The target is a response regulator receiver domain-containing protein from Desulfoluna.

Target sequence: MVSLLVIDDDEALLNLYRLMLKRQGYRVHTAASGETGIRMFENGDYALVITDLVMGGMSGNGVAEYIRRSEKGVIPIIGVSGTPWQADARHFDAVMEKPVSMKDLVSSIRLLVGPPLEGEVAQRSGGVLRS

Starting nanobody sequence: QVQLQESGGGLVQPGGSLRLSCAASGSTSIIAGSGWYRQPPGKQREWVATITSLGKTYYADSVKGRFAISRDNAKNTVYLQMNDLKPEDTAVYYCNAVRNKTLSWGQGTQVTVSS

The two are predicted to dock like this:
């Protein structure tokens, strides 16, 4: 079971990410700030983190740097932004420009961690997934 | 700017085989993670196969056992070997890859399986 952490201070966008990625078969946890995202990261096990770059408080670059310095620092990180050139690319495995295509986001997740079911059955688009 | 280019599509009879290629041009960067998708006529693009940056492979149920994805780093090319082709495999096939932190897609190659 592949769990994702999504960090973005836009609550409507977080709800969209949660819904759409859950339909793809991922377990999705959301945080509305970089600080909350870091606390969740410390207290949970995630296969991949998606973070907005420009947020009130801690930026996505700050989130990514924190994760890289942690014991779990090798997990993949995708940055999303309307200004992707502001990403410190050293900390990210992929950077995407807003507005984010859900097709491209799901594709990037697959290329970094594989399909939603670890090491086994490939997910079909629109199919039913089982835990 | 690096571009991905698919090749190897065509018209084939049911039961036949094709090998699709996805080549990166304009750079010596290695294709890290890569995958194939297809869009059947009148349908949404669907996932077919993935090879991750660590070399692990995954397949959709509909193609498992018939298709094989592989990577040749020396040629900076990813392949999709398609065997025992069926009419429902008819689609435009697209590759994608992450290179230099960026996801790119190819332009697509048509595969038609028709008796």
């Amino acid at each position: 079971m592949v769990s994702l952490l999504v960090i973005d201070d836009d609550e409507a966008l977080l709800n969209l990410y949660r819904l759409m990625l859950k339909r793809q078969g991922y377990r999705v946890h959301t945080a509305a700030s970089g600080e909350t995202g870091i606390r969740m990261f410390e207290n949970g096990d995630y296969a991949l983190v998606i973070t907005d770059l420009v947020m009130g408080g801690m930026s996505g670059n700050g989130v990514a740097e924190y994760i890289r310095r942690s014991e779990k620092g090798v997990i993949p990180i995708i940055g999303v932004s309307g200004t992707p050139w502001q990403a410190d690319a050293r900390h990210f495995d992929a950077v995407m420009e807003k507005p984010v295509s859900m097709k491209d986001l799901v594709s990037s997740i697959r290329l970094l961690v594989g399909p939603p079911l670890e090491g086994e059955v490939a997910q079909r688009s629109g199919g039913v997934l089982r835990s | 700017q690096v571009q991905l280019q698919e090749s190897g599509g065509g018209l084939v009879q049911p039961g036949g085989s094709l090998r699709l290629s996805c080549a990166a041009s304009g750079s010596t960067s290695i294709i890290a993670g890569s995958g194939w998708y297809r869009q059947p006529p009148g349908k949404q693009r669907e996932w077919v196969a993935t090879i991750t940056s660590l070399g692990k492979t995954y397949y959709a149920d509909s193609v498992k056992g018939r298709f094989a994805i592989s990577r040749d780093n020396a040629k900076n090319t990813v392949y999709l070997q398609m065997n025992d082709l069926k009419p429902e495999d008819t689609a435009v096939y697209y590759c994608n890859a992450v290179r230099n932190k960026t996801l790119s897609w190819g332009q697509g190659t048509q595969v038609t399986v028709s008796s």

All structures and binding outcomes here were predicted by a computer model, not measured.

The first round made the swap K101S in the nanobody's CDR3 (numbering is sequential along each chain). K101 lay against target D93 and A94, hydrogen-bonded to the backbone of target F92, and paired backbone to backbone with target V95. The variant was predicted to bind more weakly, so the starting design remained the parent, the best design so far. No reliable pose emerged, but serine was probably too short to cover the same surface.

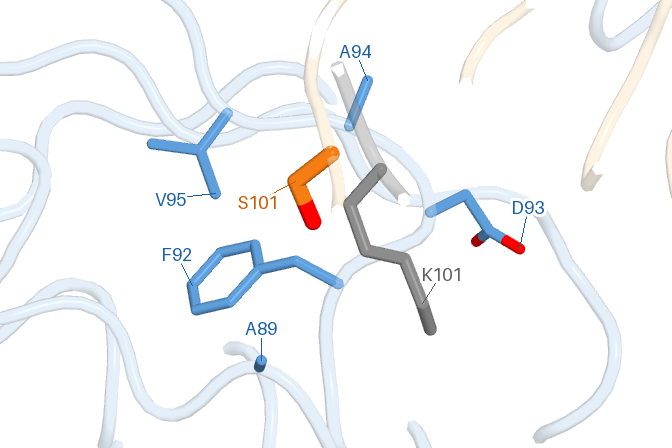
K101S near target A89 and F92 to V95, with the old side chain gray, the new one orange and target residues blue. The close-ups each come from a single predicted structure, whose polar contacts are dashed; the text follows the consensus of the predictions, so the two can differ.

Round 2 tried G33P in CDR1, where the glycine only grazed target L111. The calculation disfavored the swap and could not place the variant with confidence. Proline restricts the backbone and may have distorted the loop.

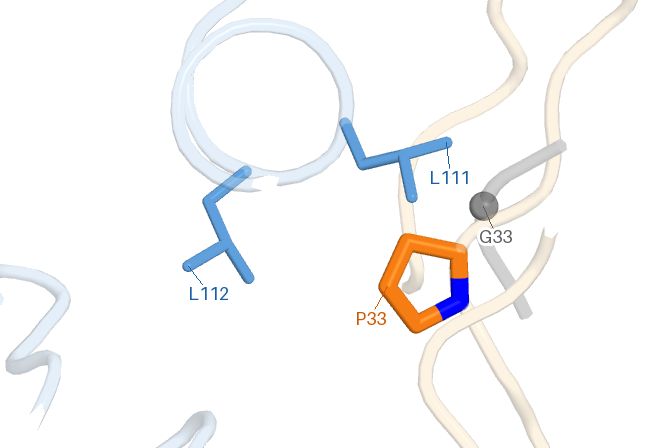
G33P beside target L111 and L112.

Round 3 combined G33R+S34R, at two positions that each brushed target L111. Predicted binding was greatly reduced, again without a trustworthy pose. Two long, charged side chains were likely a poor match for a site next to leucine, though neither could be blamed individually.

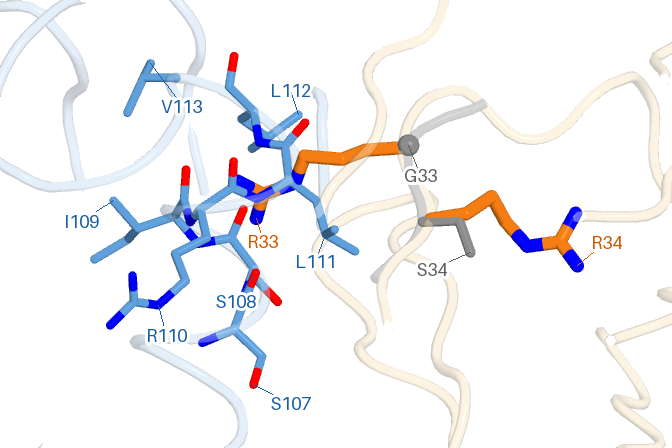
G33R+S34R laid onto the parent's pose, with target S107 to V113.

In round 4, T102R replaced a CDR3 threonine that had no consistent contact with the target. This design was predicted to bind more tightly and became the parent. R102 hydrogen-bonded to the backbone of target V95, suggesting that its length let it reach a strand already held by nanobody K101. In CDR2, T52 also settled against target L112, and K56 formed a salt bridge with target E120.

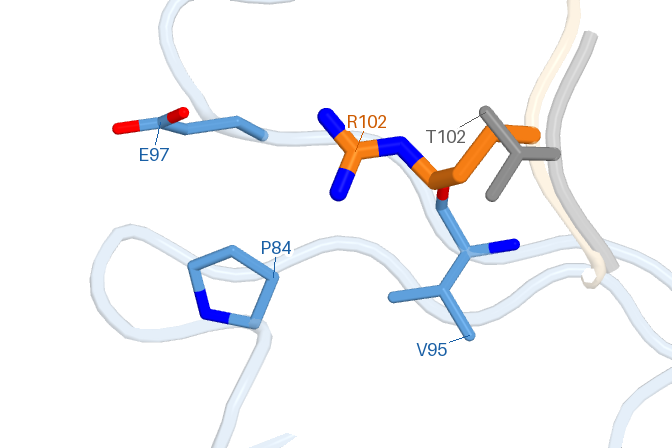
T102R with target P84, V95 and E97.

Round 5 paired T57L+K101R. T57, in CDR2, had no stable partner, while K101 hydrogen-bonded to the backbone of target A89, F92 and V95 and rested on D93 and A94. Predicted binding was essentially unchanged, and the parent stayed. R101 kept the lysine's contacts and also leaned on target A89, L57 skimmed target E120, and nanobody Y37 lost its hydrogen bond to target S107. The swaps could have been individually neutral or could have cancelled out.

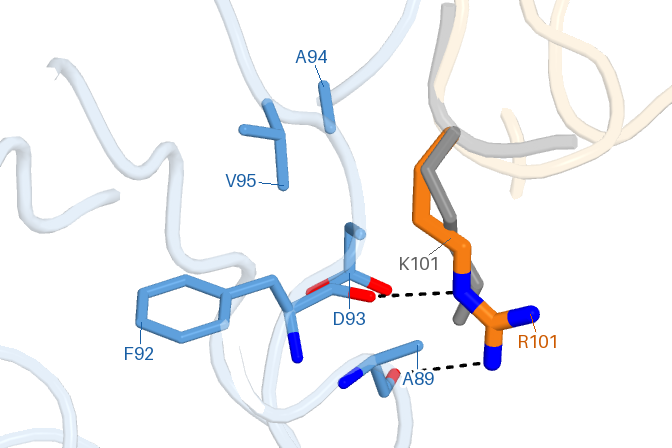
The K101R swap of this pair, with target A89 and F92 to V95.

Round 6 applied K101R alone, replacing the same lysine along target A89 to V95. The variant underperformed badly in silico. Arginine preserved the local hydrogen bonds and added packing, so its own contacts did not explain the drop. Farther away, nanobody T52 gained contact with target V113, and nanobody K56 lost its salt bridge. Set beside round 5, the result implied that T57L had offset a costly arginine.

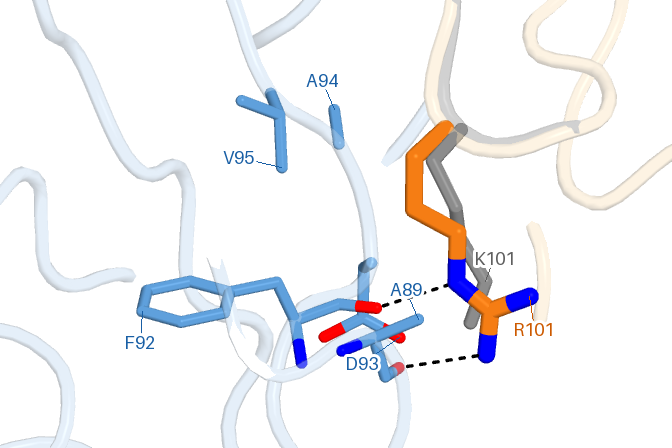
K101R alone, with target A89 and F92 to V95.

Round 7 tested A32L+K101R, changing that lysine along with a CDR1 alanine that made no lasting contact. The pair was computed to be unfavorable. The pose shifted, L32 met target D93, and R101 lacked the hydrogen bonds to target A89 and F92. Nanobody T52 and K56 changed contacts as in round 6. The penalty was smaller than for K101R alone, so the leucine may have compensated in part.

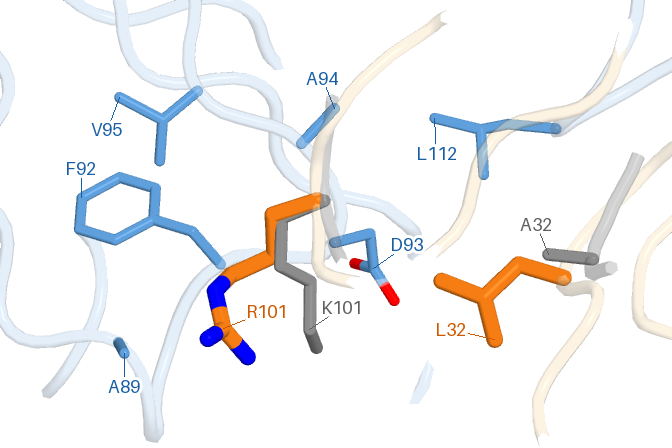
A32L+K101R with target A89, F92 to V95 and L112.

Round 8 introduced S53K in CDR2, where serine lightly touched target L111. The calculation rated it about level with the parent, and it was not kept. K53 formed a salt bridge with target D93, but the pose moved and the bridge from nanobody K56 to target E120 disappeared. One charge pair may simply have been traded for another.

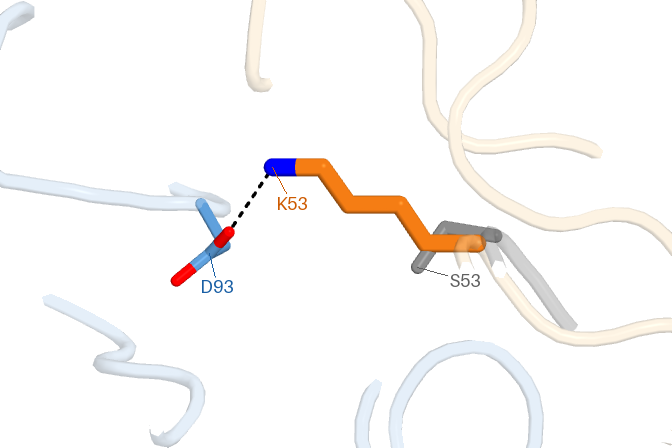
S53K with target D93.

Round 9 brought together S34G+T57L. S34 sat at the edge of target L111, and T57 had no regular contact. The variant outperformed the parent by a wide margin in silico, and both swaps were carried forward. The contacts offered little explanation: G34 still only grazed target L111, L57 found no steady partner, and the nanobody lost both the K56 salt bridge and the packing of K101 on target A94. Glycine may have made room near L111, and rounds 5 and 6 suggested a benefit from L57, but this round did not separate their shares.

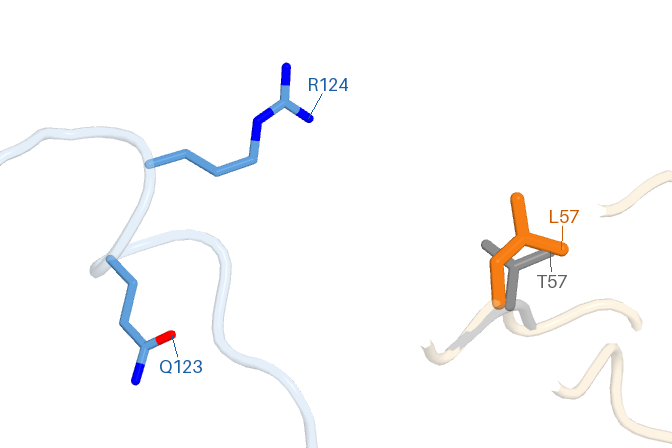
The T57L swap of this pair, with target Q123 and R124.

Round 10 made K101R in the new parent, whose lysine lay on target D93 and bonded to the backbone of A89, F92 and V95. Predicted binding was reduced. Arginine packed against target A89, D93 and A94 and kept the V95 pairing, but lost the other hydrogen bonds. Since it had also fared poorly in round 6 with those bonds intact, its broad, flat tip probably suited this site less well than lysine's compact amine.

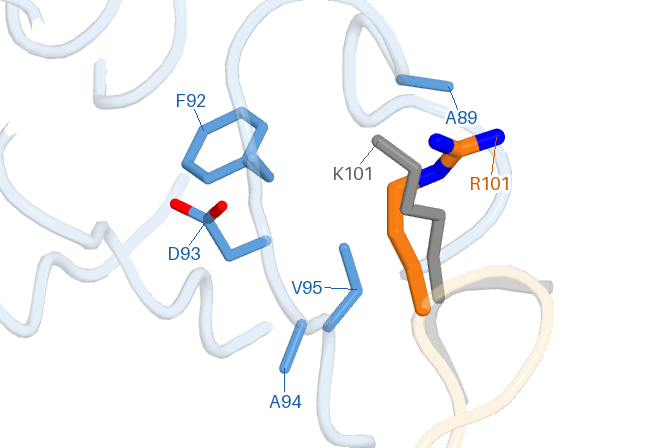
K101R with target A89, F92, D93, A94 and V95.

In round 11, G34Q put a side chain back on the glycine bordering target L111. The design was predicted to bind more weakly. Glutamine made only the same marginal contact, consistent with a position where extra bulk and polarity bring a cost and no useful interaction.

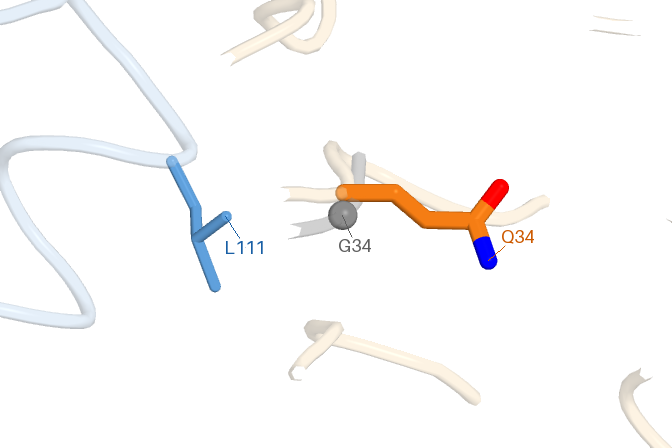
G34Q beside target L111.

Round 12 tried R102S. In this parent, the arginine made only glancing contact with target P84 and V95. The swap was disfavored by the calculation. Serine, like the original threonine, had no persistent contact, supporting the idea that this position needed length to reach the target.

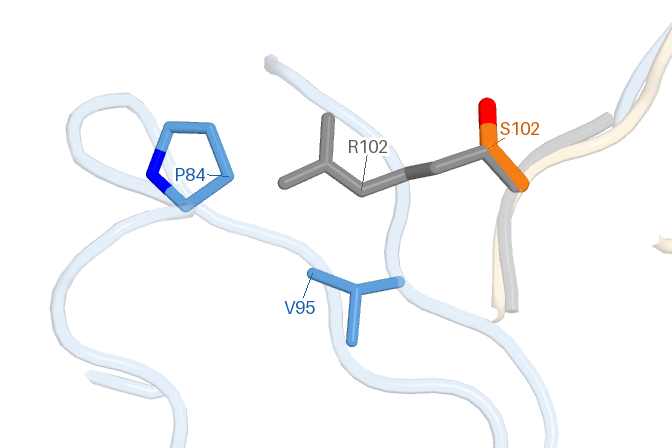
R102S with target P84 and V95.

Round 13 made I51Y in CDR2, at a residue that scarcely reached target L111. Predicted binding stayed about the same, and isoleucine was retained. Tyrosine engaged L111 no more closely, so its ring probably lay outside the interface.

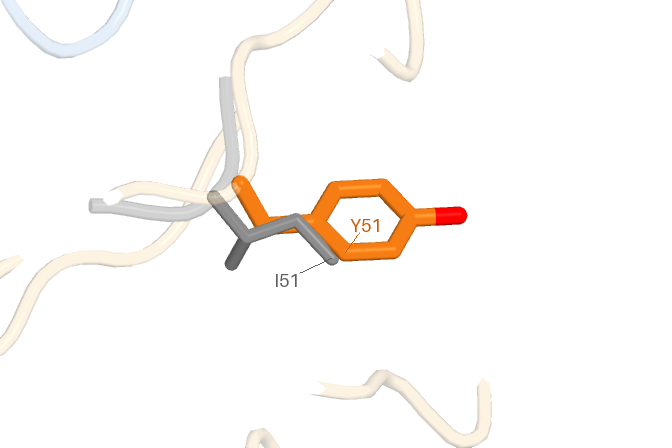
I51Y, with no target residue near enough to be drawn.

Round 14 returned to S53K, now that the serine shared a main-chain hydrogen bond with target L111. The swap was computed to be roughly neutral and was set aside. Lysine kept that bond, reached target D93 with a salt bridge and lay against target L112. The cost of stripping water from the charges and ordering a flexible side chain may have absorbed the gain.

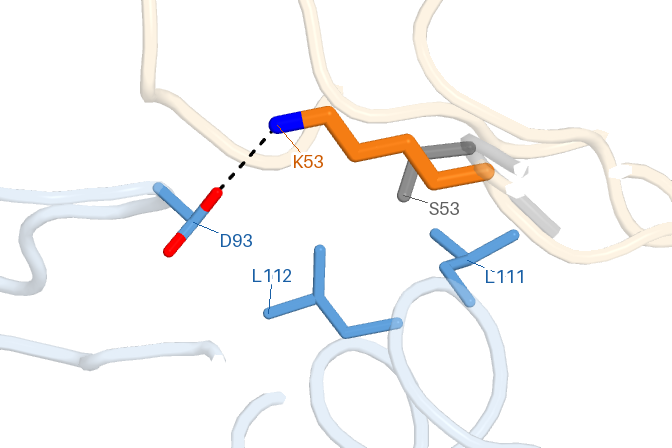
S53K with target D93, L111 and L112.

Round 15 tested V98I in CDR3, where valine rested on target L111. Predicted binding improved, and the variant became the parent. Isoleucine held on to L111 and extended to target A94 and L112. Its extra methyl group plausibly filled a nonpolar space between the target's strand and helix while preserving valine's branched shape.

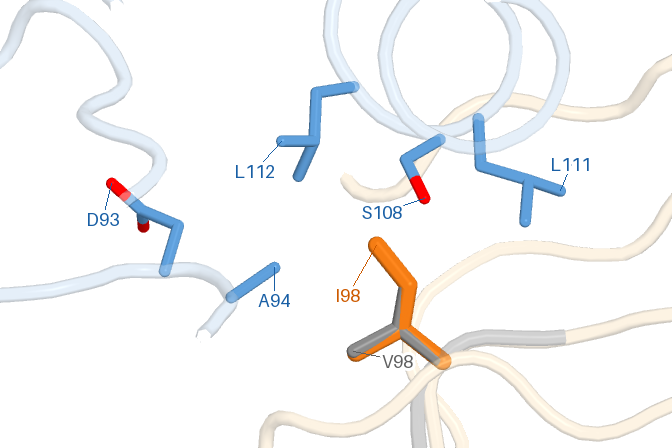
V98I with target D93, A94, S108, L111 and L112.

Round 16 placed S53K in this parent, where serine still bonded through its backbone to target L111. The calculation showed no clear preference, so the parent stood. Lysine again added contacts with target D93 and L112. Across three parents, this salt bridge had brought no clear predicted gain, perhaps because water served the charges equally well.

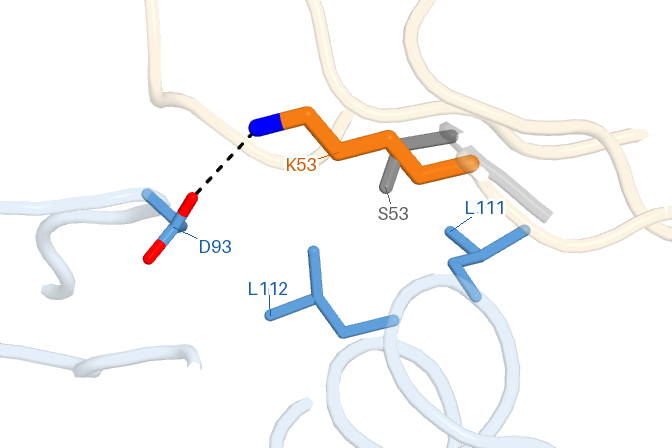
S53K in the I98 background, with target D93, L111 and L112.

Round 17 made I98A, shortening the side chain that spanned target A94, L111 and L112. The variant was predicted to bind far more weakly. Alanine barely reached L111, and nanobody R102 lost its packing on target V95. New contacts from nanobody T52, N96 and K101 to target L111, S107 and A94, respectively, did not make up the difference. The order of alanine, valine and isoleucine suggested that nonpolar filling mattered here.

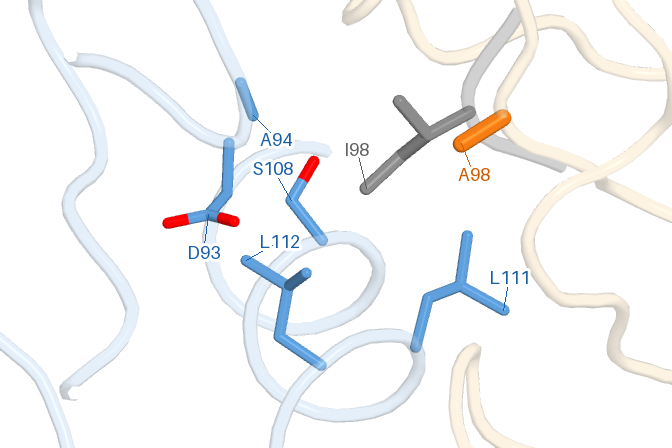
I98A with target D93, A94, S108, L111 and L112.

The best design overall was the parent from round 15, carrying S34G+T57L+V98I+T102R. It was predicted to bind far more tightly than the starting nanobody, and its interface was modelled with confidence.

Final sequence: QVQLQESGGGLVQPGGSLRLSCAASGSTSIIAGGGWYRQPPGKQREWVATITSLGKLYYADSVKGRFAISRDNAKNTVYLQMNDLKPEDTAVYYCNAIRNKRLSWGQGTQVTVSS

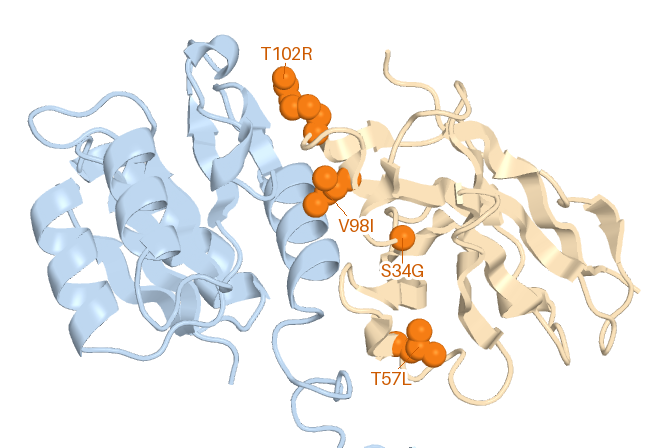
The final complex, with the target pale blue, the nanobody pale orange and side chains that differ from the start as orange spheres.

Taken together, the predictions favored a binder that covered the target helix around L111 and held the nearby strand at V95. On the helix, nanobody T50 and I98 packed against L111 while S53 bonded to its backbone, and isoleucine was the best nonpolar filler tried at position 98. At the strand, the calculation preferred lysine at nanobody position 101 and a long hydrogen-bond donor, arginine, at 102, both engaging the target's backbone. Glycine at 34 and leucine at 57 were favored as a pair, despite little direct contact. Around this core, nanobody Y37 met target S107, W47 met target R110, Y58 met target G114 and P115, and L103 and W105 met target D104, though none of these was varied.

The predictions argued against serine or arginine at nanobody position 101, short side chains at 98 and 102, proline at 33, glutamine at 34, and paired arginines at 33 and 34. An added salt bridge to target D93 made little computed difference, suggesting that close nonpolar fit and well-placed hydrogen bonds to the backbone counted for more on this surface.